A nanobody against a putative transcriptional regulator from Eubacteriales

Target, a putative transcriptional regulator (possibly one domain of it): MRNLIALKRKALGMTQEELASILKISRPYLSDLENGKYNVSGKLMLKIANALGCKVEEIFFDDTVNHAEQKPKAG

Starting nanobody, numbered sequentially like the target: DVQLVESGGGLVQPGGSLRLSCAASGDTVSRYNVGWYRQAPGKQRELVATIFRYIPPYYADSVKGRFTISRDNAKNTVYLQMNSLRPEDTAVYYCNAYTWSASRGLTSYWGQGTLVTVSS

A model of the two together, with the target as the first chain:
């Protein structure tokens, strides 16, 4: 699952440690999430979206189902 | 388009208290996540506390139990109550409001800052 967590976090000037602390997860685990190493639960997706001030669909994408007509909007 | 003005900074003794205000105009502050950041001379800006629209507030470990963030929607203002102040809390404090929309993407607004000096 592709995501824009790192992109959105950096746009806010937030460090991995700060976002991980908000989410109550470890910084290494957040780093792995940002790099797409896990499928993220729906509950955690919502928590990340709320922390970043975004909707889930603005952060998380299914690379195996590509809908070209639904391209992510540039910020 | 929200404008933010911080106030309430000043000189205070160790152990003292201050309440910072982040007054918003031009838009309703409750549409935003609002964070307090601080920057001491020669240091990186660091996140202190955030009040979110939909999840519980965040506090940095260095301020937990001493600082409280709150929002008064009627006054369109976010507060940072700072108790048991220490010299290491000395910094310029900034508030930041951010939100995302489909039409504008991520929008983020900053105040000009308010100076807090904790010194005997």
């Amino acid at each position: 699952m592709r995501n824009l967590i790192a992109l959105k976090r950096k746009a806010l000037g937030m460090t991995q440690e700060e976002l991980a602390s908000i989410l109550k997860i470890s910084r290494p685990y957040l780093s792995d999430l940002e790099n797409g190493k896990y499928n993220v639960s729906g509950k955690l997706m919502l928590k990340i979206a709320n922390a970043l001030g975004c909707k889930v669909e603005e952060i998380f994408f299914d690379d195996t189902v590509n809908h070209a007509e639904q391209k992510p909007k540039a910020g | 388009d929200v404008q933010l003005v911080e106030s309430g900074g000043g000189l205070v003794q160790p152990g003292g208290s201050l309440r910072l205000s982040c007054a918003a105009s031009g838009d309703t502050v409750s549409r935003y996540n609002v964070g307090w950041y601080r920057q001491a001379p020669g240091k990186q800006r660091e996140l202190v506390a955030t009040i979110f629209r939909y999840i519980p507030p965040y506090y940095a470990d260095s301020v937990k139990g001493r600082f409280t963030i709150s929002r008064d929607n009627a006054k369109n203002t976010v507060y940072l109550q700072m108790n048991s102040l220490r010299p290491e809390d000395t910094a310029v404090y900034y508030c930041n409001a951010y939100t995302w929309s489909a039409s504008r993407g991520l929008t983020s607004y900053w105040g000009q800052g308010t100076l807090v000096t904790v010194s005997s």

All structures and effects described here came from computational prediction, and none was confirmed by experiment.

(1) With N33S/I55A/Y98L, the nanobody was predicted to fall far behind the starting design as a binder. Originally, N33 in CDR1 hydrogen-bonded to the backbone of target N50, and I55 in CDR2 lay against target N50 and A51. Y98 in CDR3 contacted target L12, L52 and G53 and hydrogen-bonded to the A51 backbone. The three smaller replacements yielded no reliable binding arrangement, and the starting sequence remained the working design.

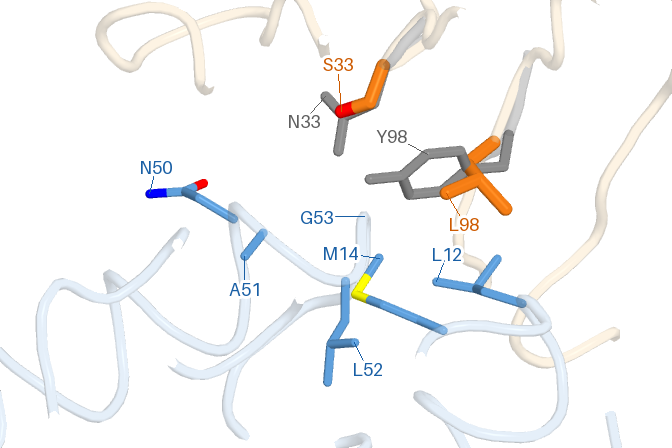
Y98L and N33S overlaid on the earlier pose near target L12, N50 and A51, with old side chains gray, new ones orange and target residues blue. Here and below, any dashes link polar atoms that lie close in one sampled model; the discussion ignores those that don't recur across predictions.

(2) After A102S in CDR3, the modelled interface was about as stable as before. The alanine had only grazed target K73, and the serine found no lasting partner, suggesting a peripheral position. The substitution was not adopted.

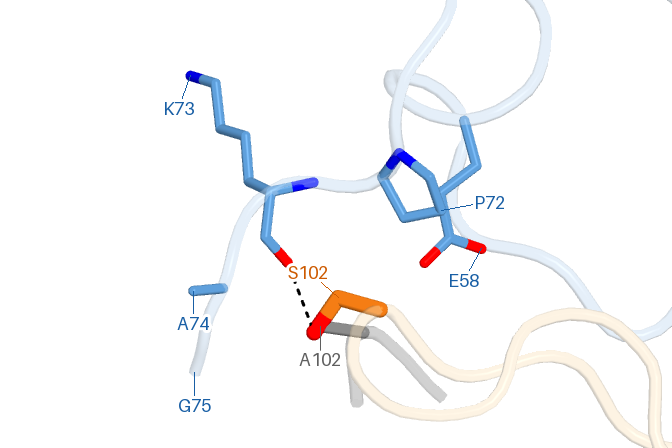
A102S with target E58 and K73.

(3) The I55V variant was predicted to bind far worse and was discarded. Valine, one carbon shorter, still reached target N50 but not A51, and the neighboring binder residue Y54 lost its packing against N50. The shorter side chain probably left CDR2 poorly seated on this target helix.

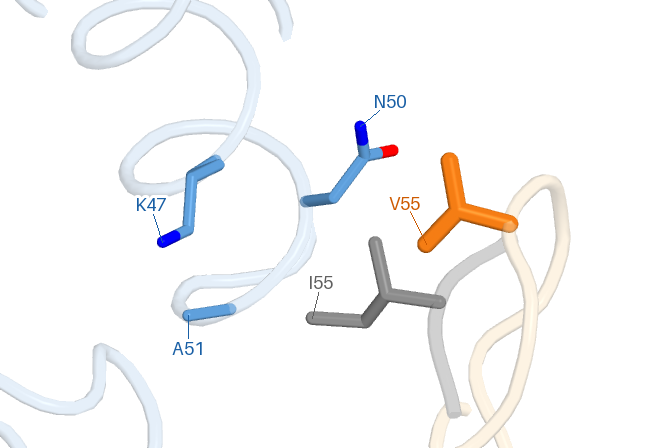
I55V with target K47, N50 and A51.

(4) The I55M variant showed better predicted binding. Methionine retained the contacts with target N50 and A51 and also reached K47, one helical turn away. Its long, flexible, nonpolar side chain plausibly followed the helix surface better than branched isoleucine. This variant became the working design.

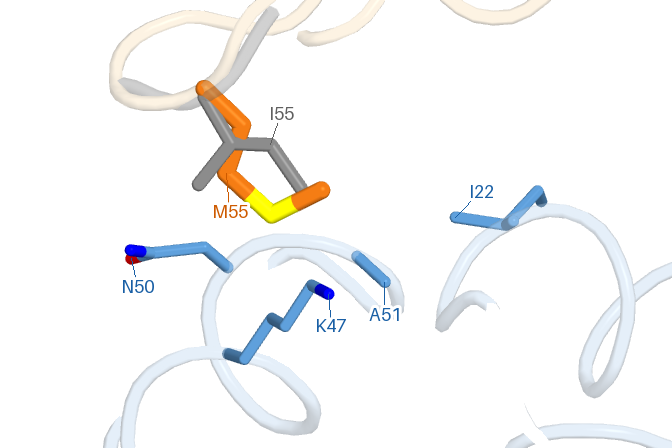
I55M with target I22, K47, N50 and A51.

(5) The binder bearing A102S/T107R/S108N, all in CDR3, was expected to engage the target more tightly than the working design. None of the old residues had a persistent contact. Afterwards, S102 brushed target E58, N108 brushed target A11 and L12, and R107 had no stable partner. The clearer changes lay nearby: binder T99 gained a hydrogen bond to the target G53 backbone, while W100 gained one to the target L52 backbone and packed against A11. The loop may have settled more favorably, although no single substitution could be credited. All three were carried forward.

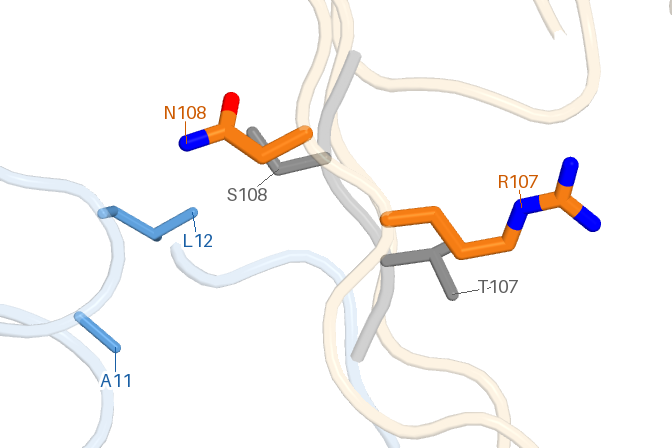
S108N and T107R with target A11 and L12.

(6) For N33E/Y54T/T99I, the computed interface was far weaker, and no dependable pose emerged. Binder N33 had been hydrogen-bonding to the backbone of target N50 and A51, T99 had bonded to G53, and Y54 had lightly touched N50. Neither glutamate nor isoleucine has a side-chain donor for backbone carbonyls, which may have contributed. The variant was rejected.

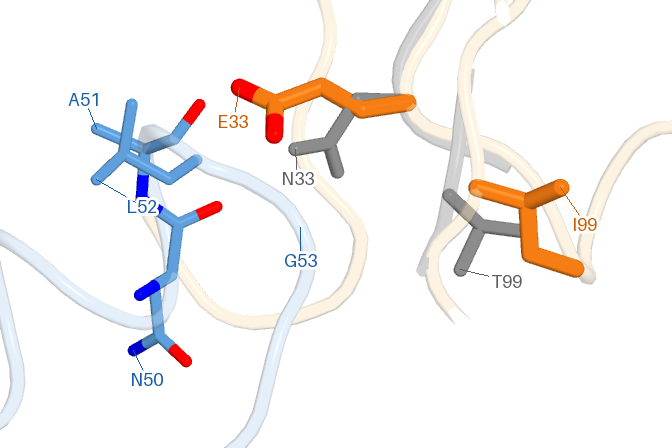
N33E and T99I overlaid on the earlier pose near target N50, A51 and G53.

(7) M55N left the working design as the better predicted binder. Asparagine kept methionine's contact with target N50 but lost A51. A short, polar side chain seemed a poor match for the alanine's methyl group, and methionine was retained.

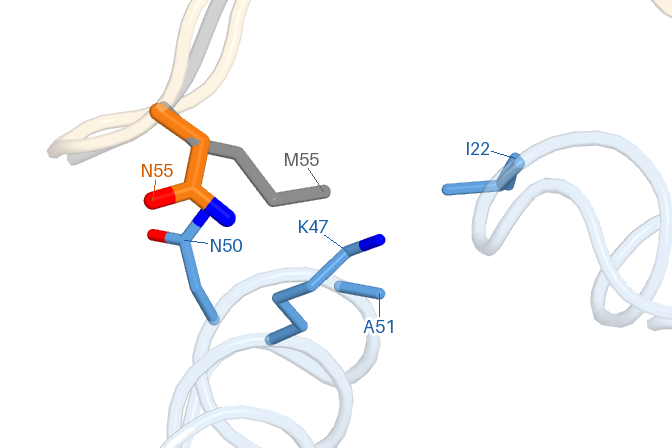
M55N with target K47, N50 and A51.

(8) The interface after F52H/Y54R/T99S was modelled as much less stable. In CDR2, F52 had rested against target I22 and A51, bridging two helices, whereas the smaller, more polar histidine only skimmed them and N50. R54 formed a hydrogen bond to target N50 through its own backbone, but S99 lost the bond to target G53, and binder Y58 lost one to target S21. Looser nonpolar packing was one possible cause. None was kept.

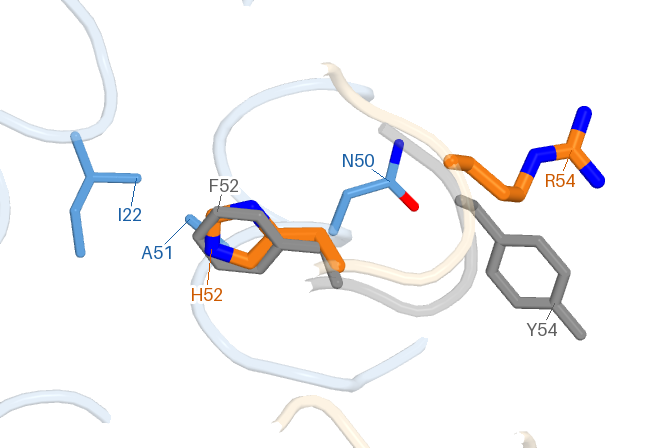
F52H and Y54R with target I22, N50 and A51.

(9) The M55I/T99V/R107G variant was predicted to bind about the same. I55 contacted target N50 but not A51, V99 could not maintain threonine's hydrogen bond to target G53, and position 107 still lacked a steady partner. Meanwhile, binder R53 gained a hydrogen bond to the target G53 backbone, and binder Y54 packed against N50. These gains may have offset the losses. The working design was unchanged.

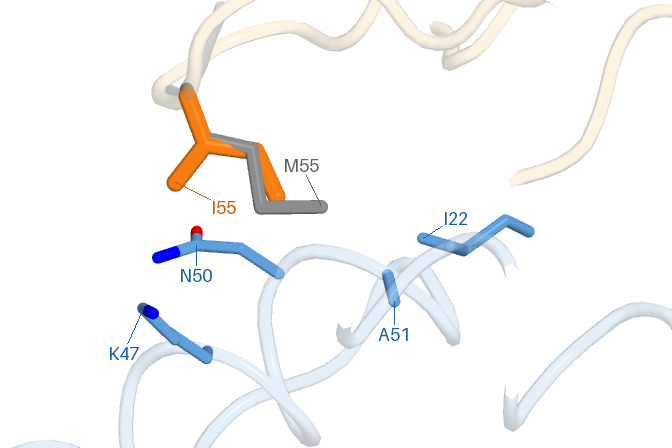
M55I with target K47, N50 and A51.

(10) The F52L/Y58F/Y98F variant showed far poorer predicted binding. Leucine at binder position 52 made only glancing contact with target I22 and N50. Both new phenylalanines preserved ring packing, F58 against target S21 and I22 and F98 against target L12 and L52. Without hydroxyls, however, they lost the hydrogen bonds to S21 and the A51 backbone, respectively. Binder T99 also lost its bond to G53, while Y54 gained packing against N50. This variant alone could not separate the losses, and it was discarded.

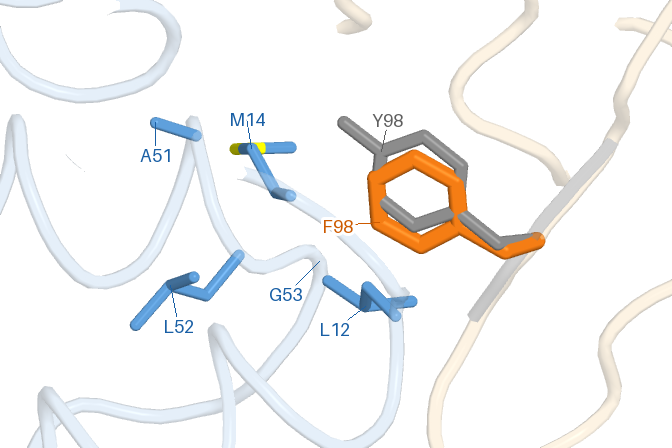
Y98F with target L12, A51 and L52.

(11) The binder bearing Y98I/W100L/L106I in CDR3 was expected to engage the target much less tightly. W100 had spanned target K8, A11, G53 and C54, with a hydrogen bond to the L52 backbone and a main-chain pairing with G53. L100 contacted K8, L12 and C54 but made neither bond. I98 kept only target L12, losing L52 and the bond to A51, and I106 kept target A11 but lost L12. Aliphatic side chains apparently could not replace the broad, hydrogen-bonding aromatics. The set was rejected.

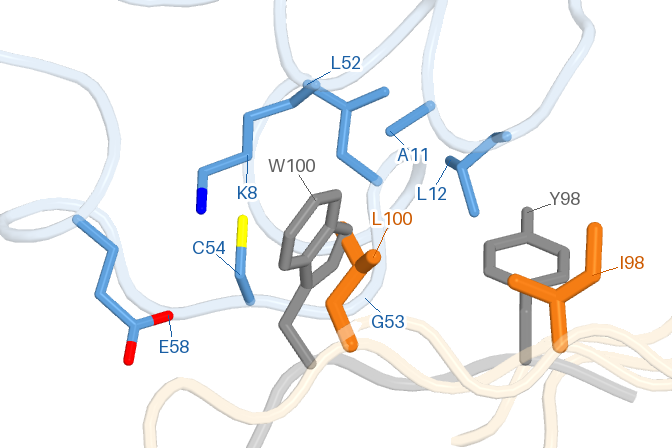
W100L and Y98I with target K8, A11, L12, L52, G53 and C54.

(12) For Y58F alone, the computed interface bound no differently. The CDR2 ring still lay against target S21 and I22, the hydrogen bond to S21 disappeared, and binder M55 picked up contact with target K47. The hydroxyl thus seemed dispensable, pointing to F52L, Y98F or their combination with it as the source of the loss in variant 10. Tyrosine was retained.

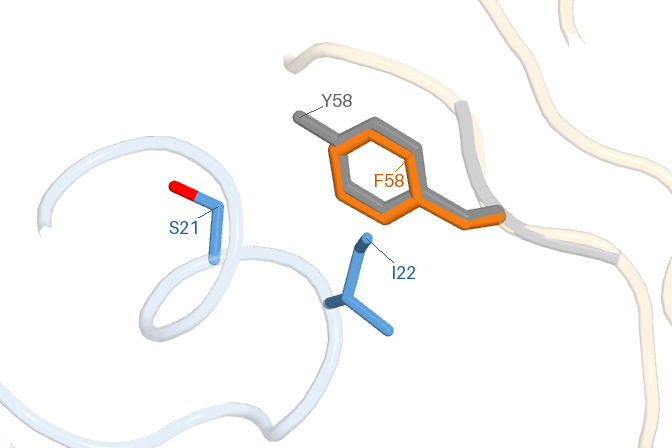
Y58F with target S21 and I22.

(13) With F52V/Y98I/L106M, the variant was predicted to be far outperformed by the working design, and it could not be placed reliably on the target. It removed the ring resting on target I22 and A51 and the ring covering target L12 and L52, and altered the leucine beside target A11 and L12. Small branched residues probably could not fill the space of both aromatics. The variant was dropped.

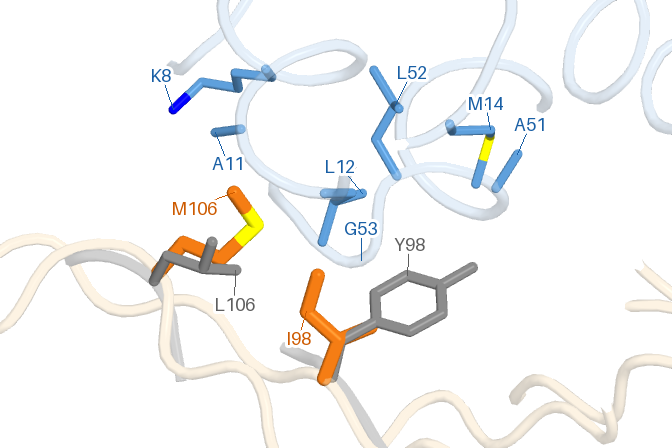
Y98I and L106M overlaid on the earlier pose near target A11, L12 and L52.

(14) After M55Q/Y58L/S102F, the modelled interface was much less stable, with no trustworthy pose. The substitutions put a polar amide where methionine had met target N50 and A51, removed the ring beside target S21 and I22, and added bulk near target E58. Any of these could have been responsible, and none was adopted.

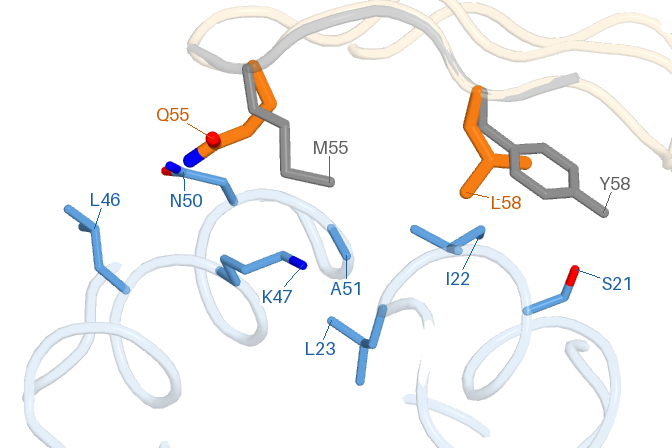
M55Q and Y58L overlaid on the earlier pose near target S21, I22, N50 and A51.

(15) The F52L/Y54L/Y58F variant, confined to CDR2, was predicted to bind far worse. Binder L52 again made only light contact. L54 packed against target N50 and hydrogen-bonded to it through its own backbone, and F58 kept its packing but not the S21 bond. Binder M55 exchanged target A51 for K47, and framework L47 lost its backbone hydrogen bond to target E18. Since Y58F alone was tolerated and F52L recurred from variant 10, loss of the F52 ring was the leading suspect, though it was never tested alone. The variant was rejected.

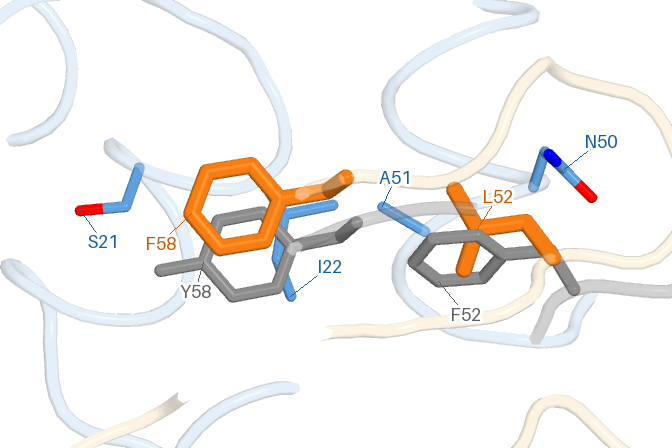
Y58F and F52L with target S21, I22, N50 and A51.

(16) The S102G variant showed essentially unchanged predicted binding. Glycine, like serine, only grazed target E58, again suggesting that a small side chain here contributed little directly. Serine was kept.

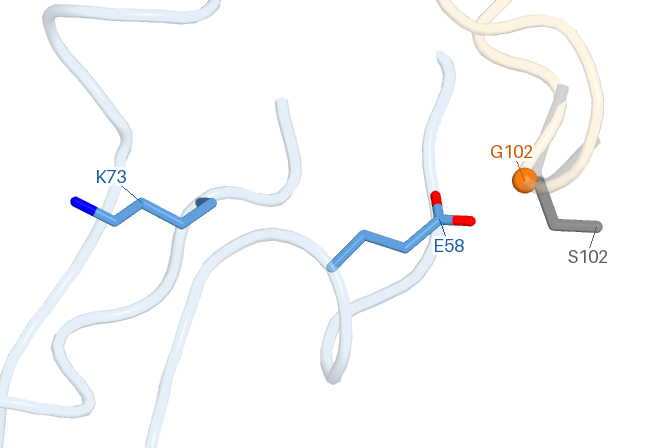
S102G with target E58 and K73.

(17) The binder bearing T28A/R31K/S101T was expected to engage the target about as tightly as the working design. Neither the two CDR1 positions nor position 101 in CDR3 had a lasting target contact before or after, which probably explained the tolerance. The substitutions were not carried forward.

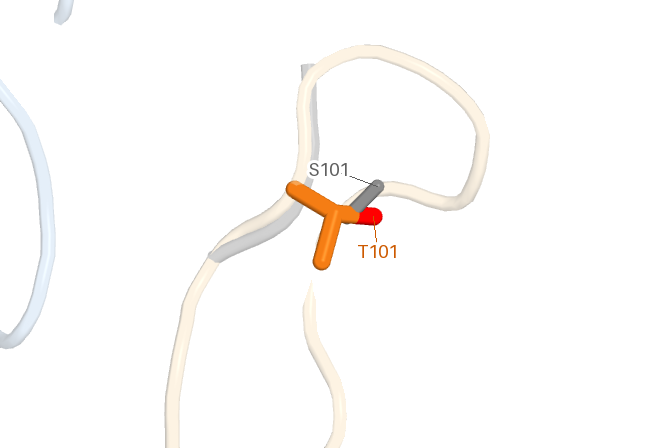
S101T, with no target residue near enough to be drawn.

(18) For Y54L/S102Y/L106M, the computed interface was weaker. L54 packed more closely against target N50, but Y102 lost serine's light contact with target E58, and M106 kept target L12 while losing A11. Binder W100 gained E58 at the expense of K8 and A11, N108 packed against L12, and T99 lost its bond to G53. This suggested an unfavorable shift of CDR3, not attributable to one substitution. The working design was retained.

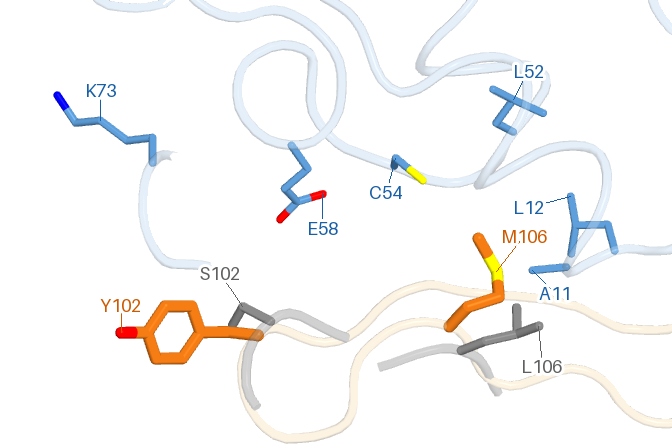
L106M and S102Y with target A11, L12 and E58.

The best design overall was variant 5, carrying I55M/A102S/T107R/S108N. Its interface was modelled with confidence, and it was predicted to bind far better than the starting nanobody.

Final sequence: DVQLVESGGGLVQPGGSLRLSCAASGDTVSRYNVGWYRQAPGKQRELVATIFRYMPPYYADSVKGRFTISRDNAKNTVYLQMNSLRPEDTAVYYCNAYTWSSSRGLRNYWGQGTLVTVSS

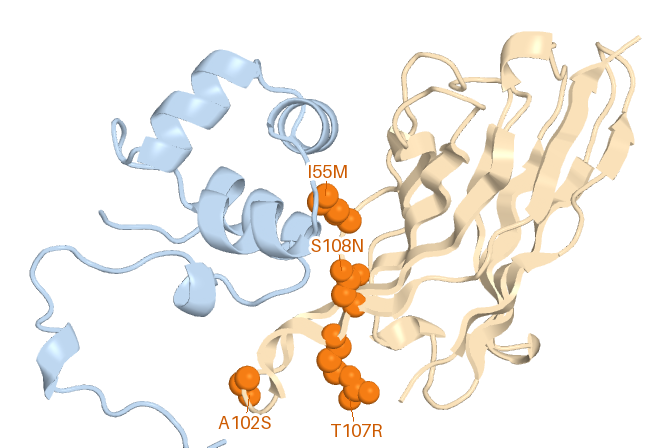
The final complex, with the target pale blue, the binder pale orange and side chains differing from the start as orange spheres.

Overall, the predictions favored a binder that covered the target's nonpolar helix surfaces while hydrogen-bonding to its backbone from N50 to G53. In CDR2, they favored phenylalanine at position 52 against target I22 and A51, a long nonpolar methionine at 55 against N50 and A51, and an aromatic ring at 58 against S21 and I22, with the hydroxyl optional. Framework L47 supported this side at target E18 and I22. In CDR3, they favored the large hydrogen-bonding aromatics Y98 and W100, with L106 against target A11 and L12. Binder N33 and T99 supplied further bonds to the target backbone, although that of T99 appeared replaceable.

The predictions disfavored valine or asparagine at binder position 55, and every combination that replaced N33, F52, Y98, W100 or L106, though none of these five was changed alone. Bulky aromatics at 102 appeared only in poorer variants, whereas small residues there and modest changes at 28, 31 and 101 were tolerated. Peripheral CDR3 substitutions were favored as a group when they accompanied closer contact by W100, but the predictions gave most support to preserving the aromatic core and its hydrogen bonds to the target backbone.